Scientist: How does a small protein grip a site where hydrophobic side chains sit among charged ones, spread over strands and loops? That is the problem posed by a bacterial DUF669 domain-containing protein.

The target sequence is: MPKLDFSHIDDVQDFSPLPDGKYLCRVAEVEETRTHNDDEMWKLRFQVAEGPYLGRYIFDNMVFSDAAVKRVKLICSRLGLDVTGELDLLPQMLKNRVTRLTVETEEYEDDEGRSKRRNVVPYAGYENAGKAEKAPENLKEPSAF

The starting minibinder is: GKKEKIYTYEYELEYYDSEAGKTVTVTEETTNDHENGTFVALTVDGINRLLLVISKKLVKEEQ

Modelled complex:
């Protein structure tokens, strides 16, 4: 697993969700777990890799069930893996790969019945990183290198 | 103060340049000590970027 040194990355001062939009993101972490139905699931933690929201986290899951395997293929392809044949997929193969993620906001109820908002990645919200638009200019530089 | 040595390190850093569609390596110096495999933040071409620390080389020592 890559080590992260946040001492030189600015804190996110606003805990609101990211604005809806597309972000160049890097896979920061892959956590293996299981769904309630005992299917293998990988929790993907992305970091925004450029622009004014640098270092913000975006989360998504891959579920390795028959019903969900098409999305696994889509995600792997959009992370630049070869999906034309058999693939012995390991979590470390995803680490540090880049994709352009579409991020949307959904409303949900927390355990206390309160309405909350969170960022989600829609089903087809992955694009190969090579079709880039110019990133927005920054309002301020990050903390010292 | 006490007399401590000041080390300057040269780093190879890597980021994905979305306009170029490829990974780019930059070389930067700092007295800050970073570990290989960690990420640092820099502004490159007017854009804040996360860069992977690929390598570190000690290039200067001062007292």
């Amino acid at each position: 697993m890559p080590k992260l040194d946040f001492s030189h990355i600015d804190d996110v001062q606003d805990f609101s969700p990211l604005p809806d939009g597309k972000y160049l993101c890097r896979v920061a972490e892959v956590e293996e777990t299981r769904t309630h139905n005992d299917d293998e699931m990988w929790k993907l933690r992305f970091q925004v890799a450029e622009g004014p929201y640098l270092g913000r986290y975006i989360f998504d899951n891959m579920v390795f069930s028959d019903a969900a395997v098409k999305r696994v293929k889509l995600i792997c392809s959009r992370l630049g893996l070869d999906v034309t044949g058999e693939l012995d997929l390991l979590p470390q193969m995803l680490k540090n790969r880049v994709t352009r993620l579409t991020v949307e906001t959904e409303e949900y109820e927390d355990d206390e019945g309160r309405s909350k908002r969170r960022n989600v990645v829609p089903y087809a919200g992955y694009e190969n990183a090579g079709k880039a638009e110019k990133a927005p200019e920054n309002l301020k530089e990050p903390s010292a290198f | 103060g006490k007399k401590e040595k000041i080390y300057t390190y040269e780093y190879e850093l890597e980021y994905y340049d979305s306009e170029a569609g490829k990974t780019v390596t930059v070389t930067e110096e700092t007295t800050n000590d970073h570990e290989n495999g960690t990420f640092v933040a820099l502004t490159v071409d007017g854009i804040n970027r996360l860069l992977l620390v690929i390598s570190k080389k000690l290039v200067k020592e001062e007292q």

Colleague: All the structures and binding effects we discuss are computed predictions, not measurements. Mutations always belong to the binder, and the partners they touch to the target.

Scientist: Round one is A41T+N48S. What do those positions touch?

Colleague: A41, on strand 3, rests against the target's P142. N48, on strand 4, touches L54 and P142 and hydrogen-bonds to N138 and the backbones of G51 and K140. The pair is predicted to be damaging, and no reliable binding arrangement emerges. Serine may be too short for that network, though A41T could contribute.

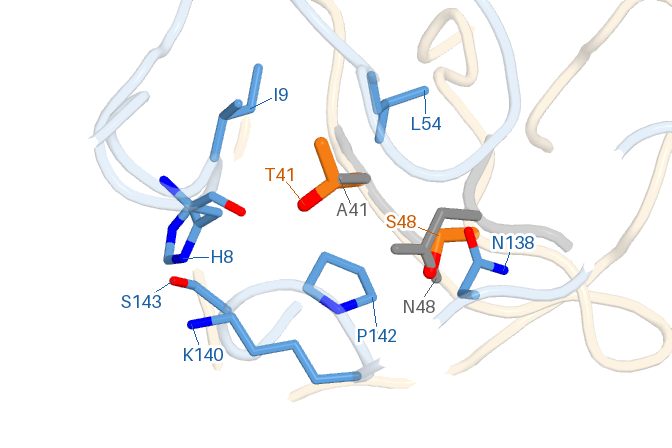
A41T and N48S near target L54, N138, K140 and P142, with old side chains gray, new ones orange and target residues blue. These views use one predicted model apiece and draw its polar contacts as dashes; the description keeps to bonds found in a majority of the models.

Scientist: What about I47E+R49I, both on strand 4?

Colleague: I47 meets the target's A135, and R49 forms a salt bridge with E50. Predicted affinity is lower, with the binder's placement uncertain. Putting charge at a nonpolar contact while removing an ion pair offers two plausible causes.

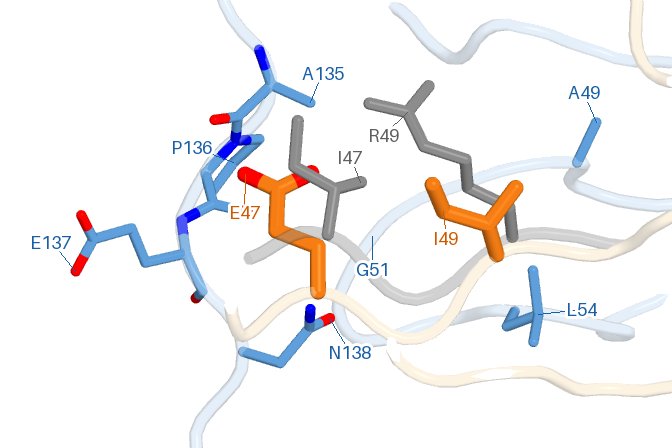
I47E and R49I near target A49, L54, A135 and E137.

Scientist: And I47Y+L50Q?

Colleague: Besides I47's contact with A135, this involves L50, which lies against the target's Q47, A49 and L54 and pairs backbones with A49. It is predicted to be damaging. The new contacts are unresolved, but glutamine may suit that largely nonpolar patch poorly, or tyrosine may be too bulky.

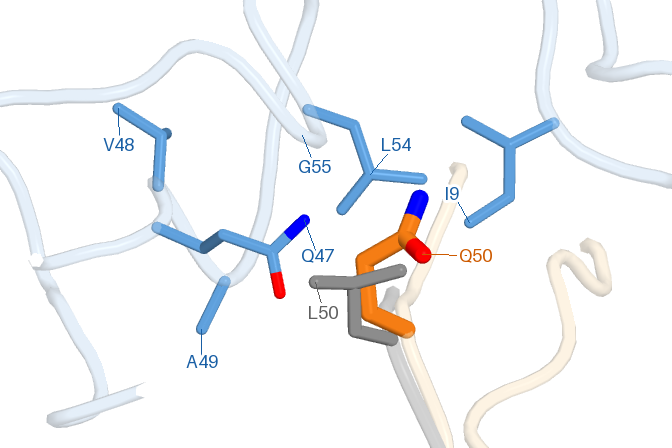
L50Q beside target Q47, A49 and L54.

Scientist: How does T30W+T43N fare?

Colleague: T30, on strand 2, touches the target's terminal F145 and hydrogen-bonds to its backbone; T43, on strand 3, grazes E141 and P142. Predicted affinity is lower, and no convincing complex forms. Tryptophan might crowd the space around F145.

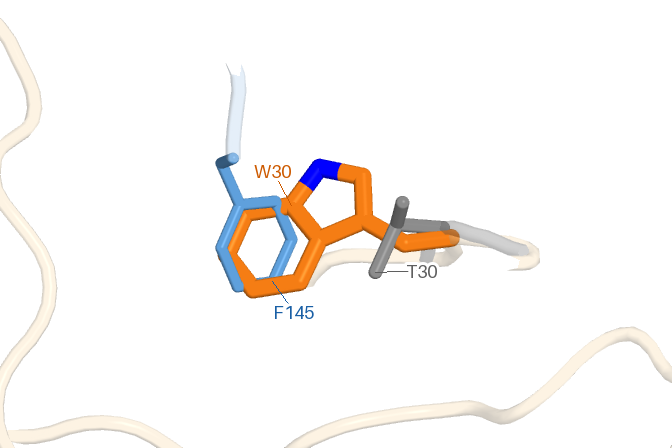
T30W beside target F145.

Scientist: What happens with E19P+F39Y?

Colleague: Loop residue E19 leans on the target's K134, and F39, on strand 3, on R26. The combination is predicted to be damaging. Without a dependable structure, I can only suggest that proline restricts the loop or that tyrosine's hydroxyl fits poorly.

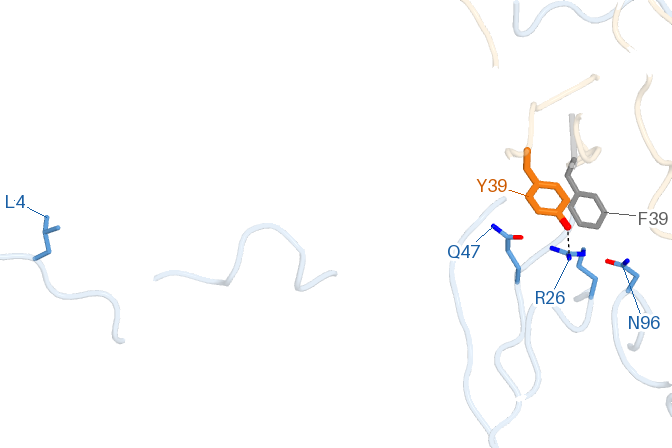
F39Y near target R26, Q47 and N96.

Scientist: Round six brings G1N+T23F. Where are they?

Colleague: G1 is at the binder's amino terminus and T23 on strand 2, neither in steady contact with the target. The pair is predicted to be strongly advantageous and replaces the start as the incumbent. F23 now reaches the target's V98. Elsewhere, binder E14 gains a salt bridge and a backbone hydrogen bond with R26, and F39 gains A28, while L50 loses Q47. Added hydrophobic packing is the likely reason, since N1 still makes no steady contact, but the mutations aren't separated.

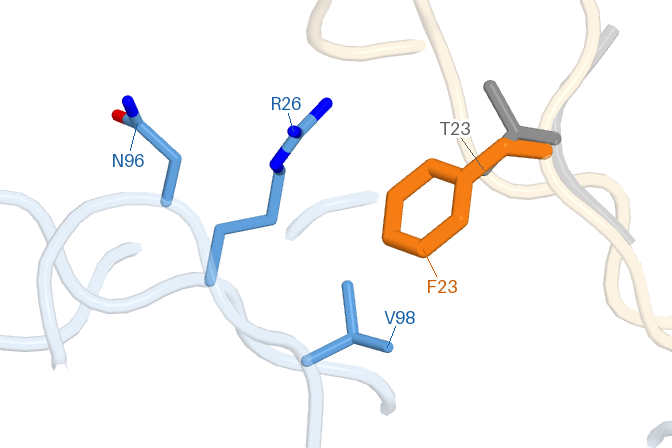
T23F near target R26, N96 and V98.

Scientist: From that incumbent, what does Y16Q+V40I do?

Colleague: Y16, on strand 1, covers the target's L24, V98 and A129 and hydrogen-bonds to the G130 backbone. V40, on strand 3, touches F145. Predicted affinity is far lower, and the docking becomes uncertain. Glutamine probably cannot replace the ring's broad surface, and isoleucine may crowd F145.

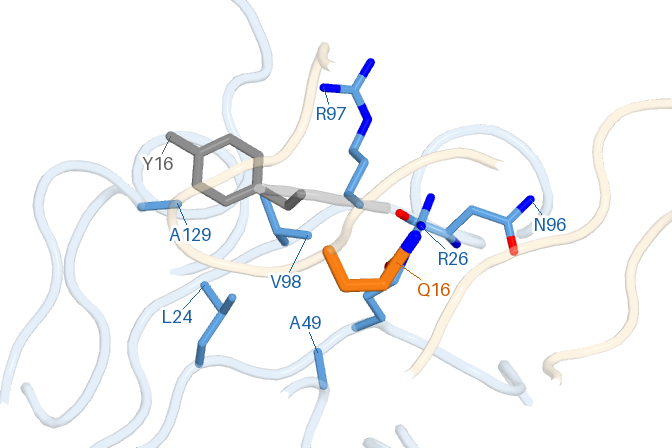
Y16Q near target L24, V98 and A129.

Scientist: And Y15L+T30I?

Colleague: Y15, on strand 1, only brushes the target's R26, while T30 sits against F145. This is predicted to be severely damaging, leaving no trustworthy contacts to inspect. Isoleucine adds bulk and removes a hydroxyl beside F145, which may matter; Y15 might also support the binder's own sheet.

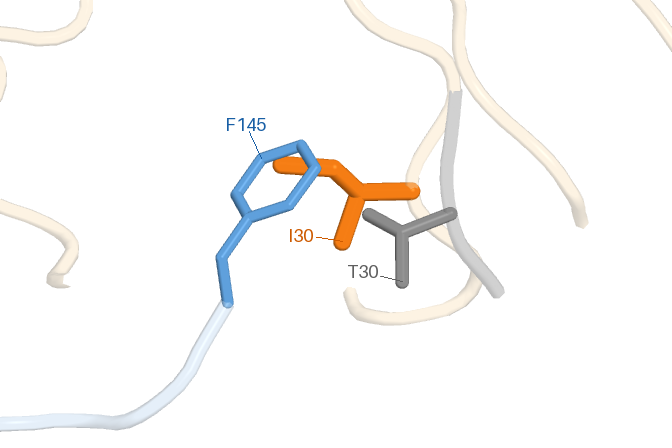
T30I beside target F145.

Scientist: What about E14A+F39T?

Colleague: E14, on strand 1, holds the target's R26, and F39 spans R26, V27 and A28. Predicted affinity is much lower, with no well-defined binding mode. Losing both a carboxylate and an aromatic ring plausibly leaves that arginine poorly partnered.

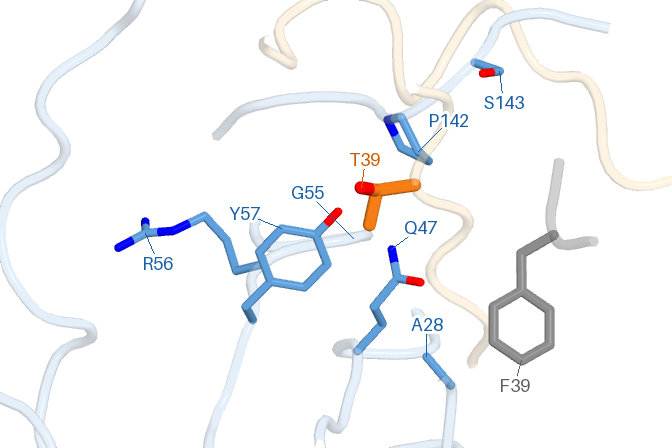
F39T with target A28, Q47 and Y57.

Scientist: Round ten is L13R+E29D. What changes?

Colleague: L13, on strand 1, presses against the target's F145, which E29, on strand 2, scarcely reaches. The pair is predicted to be very damaging. The geometry is unclear, but a charged arginine seems a poor substitute for leucine beside that ring.

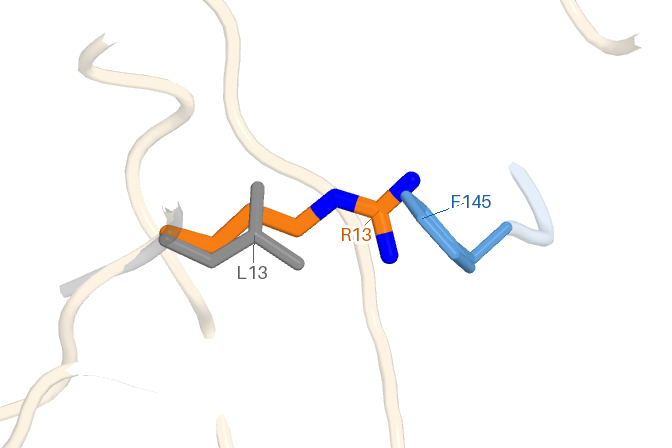
L13R beside target F145.

Scientist: How about T30S+A41P?

Colleague: T30 touches the target's F145, and A41 its P142. This is predicted to be advantageous and becomes the incumbent. Both contacts persist, and S30 makes the hydrogen bond to F145's backbone that threonine has in the starting design. Binder E19 gains packing and a hydrogen bond with A135, and L50 recovers Q47. A smaller hydroxyl side chain may fit more easily, and proline may stiffen strand 3; either could be responsible.

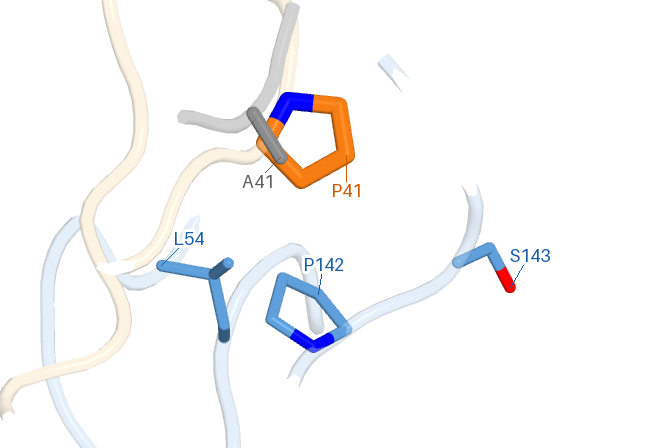
A41P near target L54, P142 and S143.

Scientist: What follows from E14W+S30I?

Colleague: E14 pairs with the target's R26, and S30 hydrogen-bonds to F145. Predicted affinity is far lower, and the binder cannot be placed with confidence. Tryptophan cannot form the salt bridge, nor isoleucine a side-chain hydrogen bond, so both are suspects.

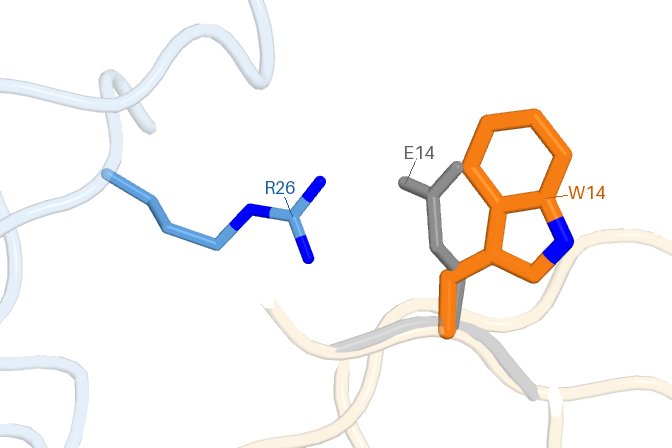
E14W beside target R26.

Scientist: And Y16L+H34L?

Colleague: Y16 lies across the target's L24, V98 and A129 and bonds to G130, while loop residue H34 touches F145. These mutations are predicted to be highly damaging, with no settled arrangement. Hydrophobicity alone may be insufficient at position 16, since leucine, like glutamine, lacks the ring and hydroxyl, though H34L clouds that inference.

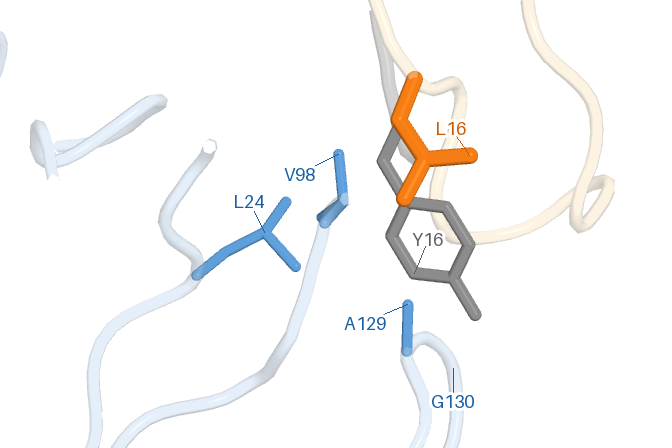
Y16L near target L24, V98, A129 and G130.

Scientist: What does E28A+L50I do?

Colleague: Binder E28, on strand 2, flanks F145, and L50 meets the target's Q47, A49 and L54. Predicted affinity is much lower. Yet the alanine still touches F145, and I50 keeps leucine's contacts and adds G55. Binder R49 regains its salt bridge with E50, while E19 loses packing against A135 and F39 against V27. These modest shifts don't explain so large a drop.

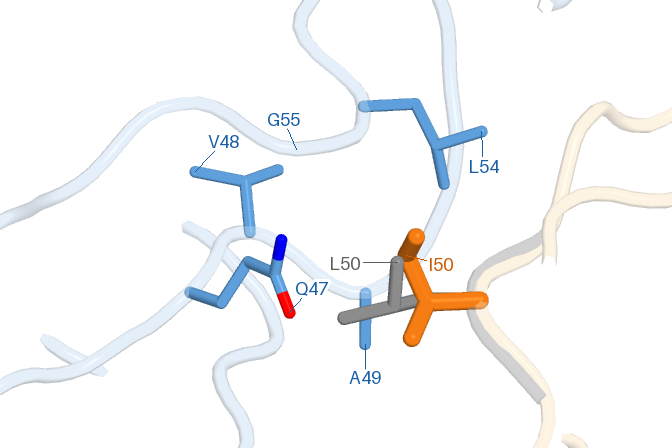
L50I near target Q47, A49, L54 and G55.

Scientist: And A20S+V59I?

Colleague: A20, in a loop, skims the target's K131; V59, on strand 4, has no lasting contact. The pair is predicted to be tolerated, with essentially no change, so the incumbent stays. Neither new residue engages further, which may explain the indifference, although binder E19 loses its hold on A135.

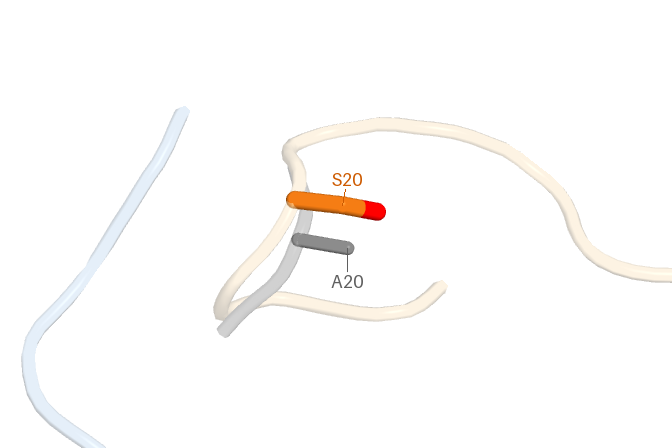
A20S on the binder, with no target residue close enough to show.

Scientist: What about F23T+E28K?

Colleague: F23 rests on the target's V98, and E28 on F145. This is predicted to be strongly damaging. T23 loses V98, E14 loses both bonds to R26, and E19 its hydrogen bond to A135. K28 still touches F145, while P41 gains A144 and R49 pairs with E50. The mirroring of round six suggests that F23 helps position E14, though the charge reversal at 28 may also cost something.

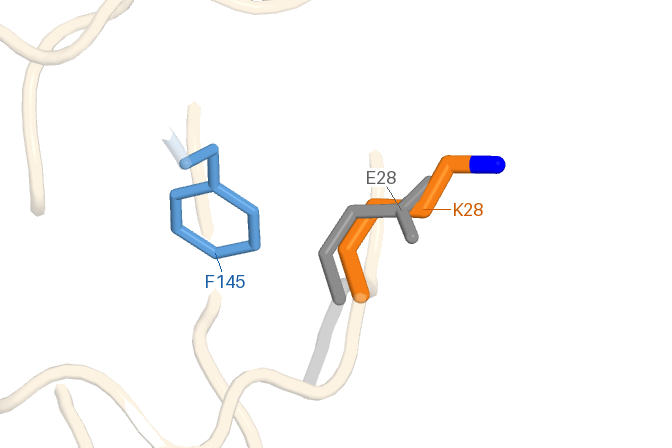
E28K beside target F145.

Scientist: Which design comes out best overall?

Colleague: The incumbent from round eleven, carrying G1N+T23F+T30S+A41P. It is predicted to be far better than the start, with a confidently modelled interface.

Its sequence is: NKKEKIYTYEYELEYYDSEAGKFVTVTEESTNDHENGTFVPLTVDGINRLLLVISKKLVKEEQ

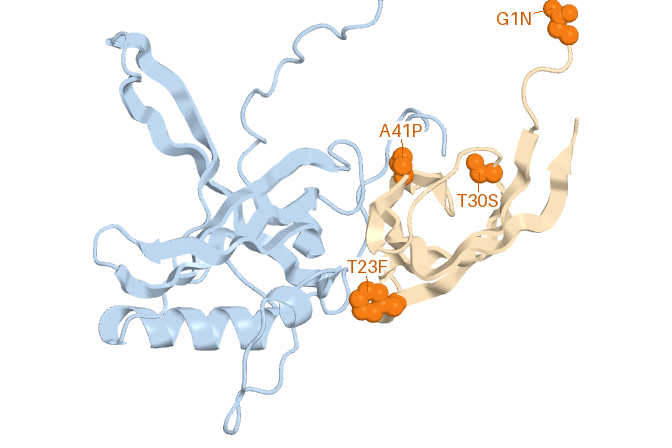
The whole final complex, with the target pale blue, the binder pale orange and side chains differing from the start as orange spheres.

Scientist: So what does this target want from a binder?

Colleague: The predictions favor surrounding the target's F145 with binder Y11, L13, E28, H34, V40 and L42, while S30 and N32 hydrogen-bond to its backbone. They favor aromatic rings at binder positions 16 and 23 over the target's V98 patch, and an acid at 14 with phenylalanine at 39 around its R26. Binder P41 against P142, nonpolar I47 and L50, and the hydrogen-bonding N48 extend the interface.

They argue against bulk at binder position 30, charge at 13 or 47, shortening 48, replacing E28 or L50, and removing the rings at 16, 23 or 39. The salt bridge from R49 appears dispensable, as the best design lacks it. Because every round pairs two mutations, each single-position preference remains an inference.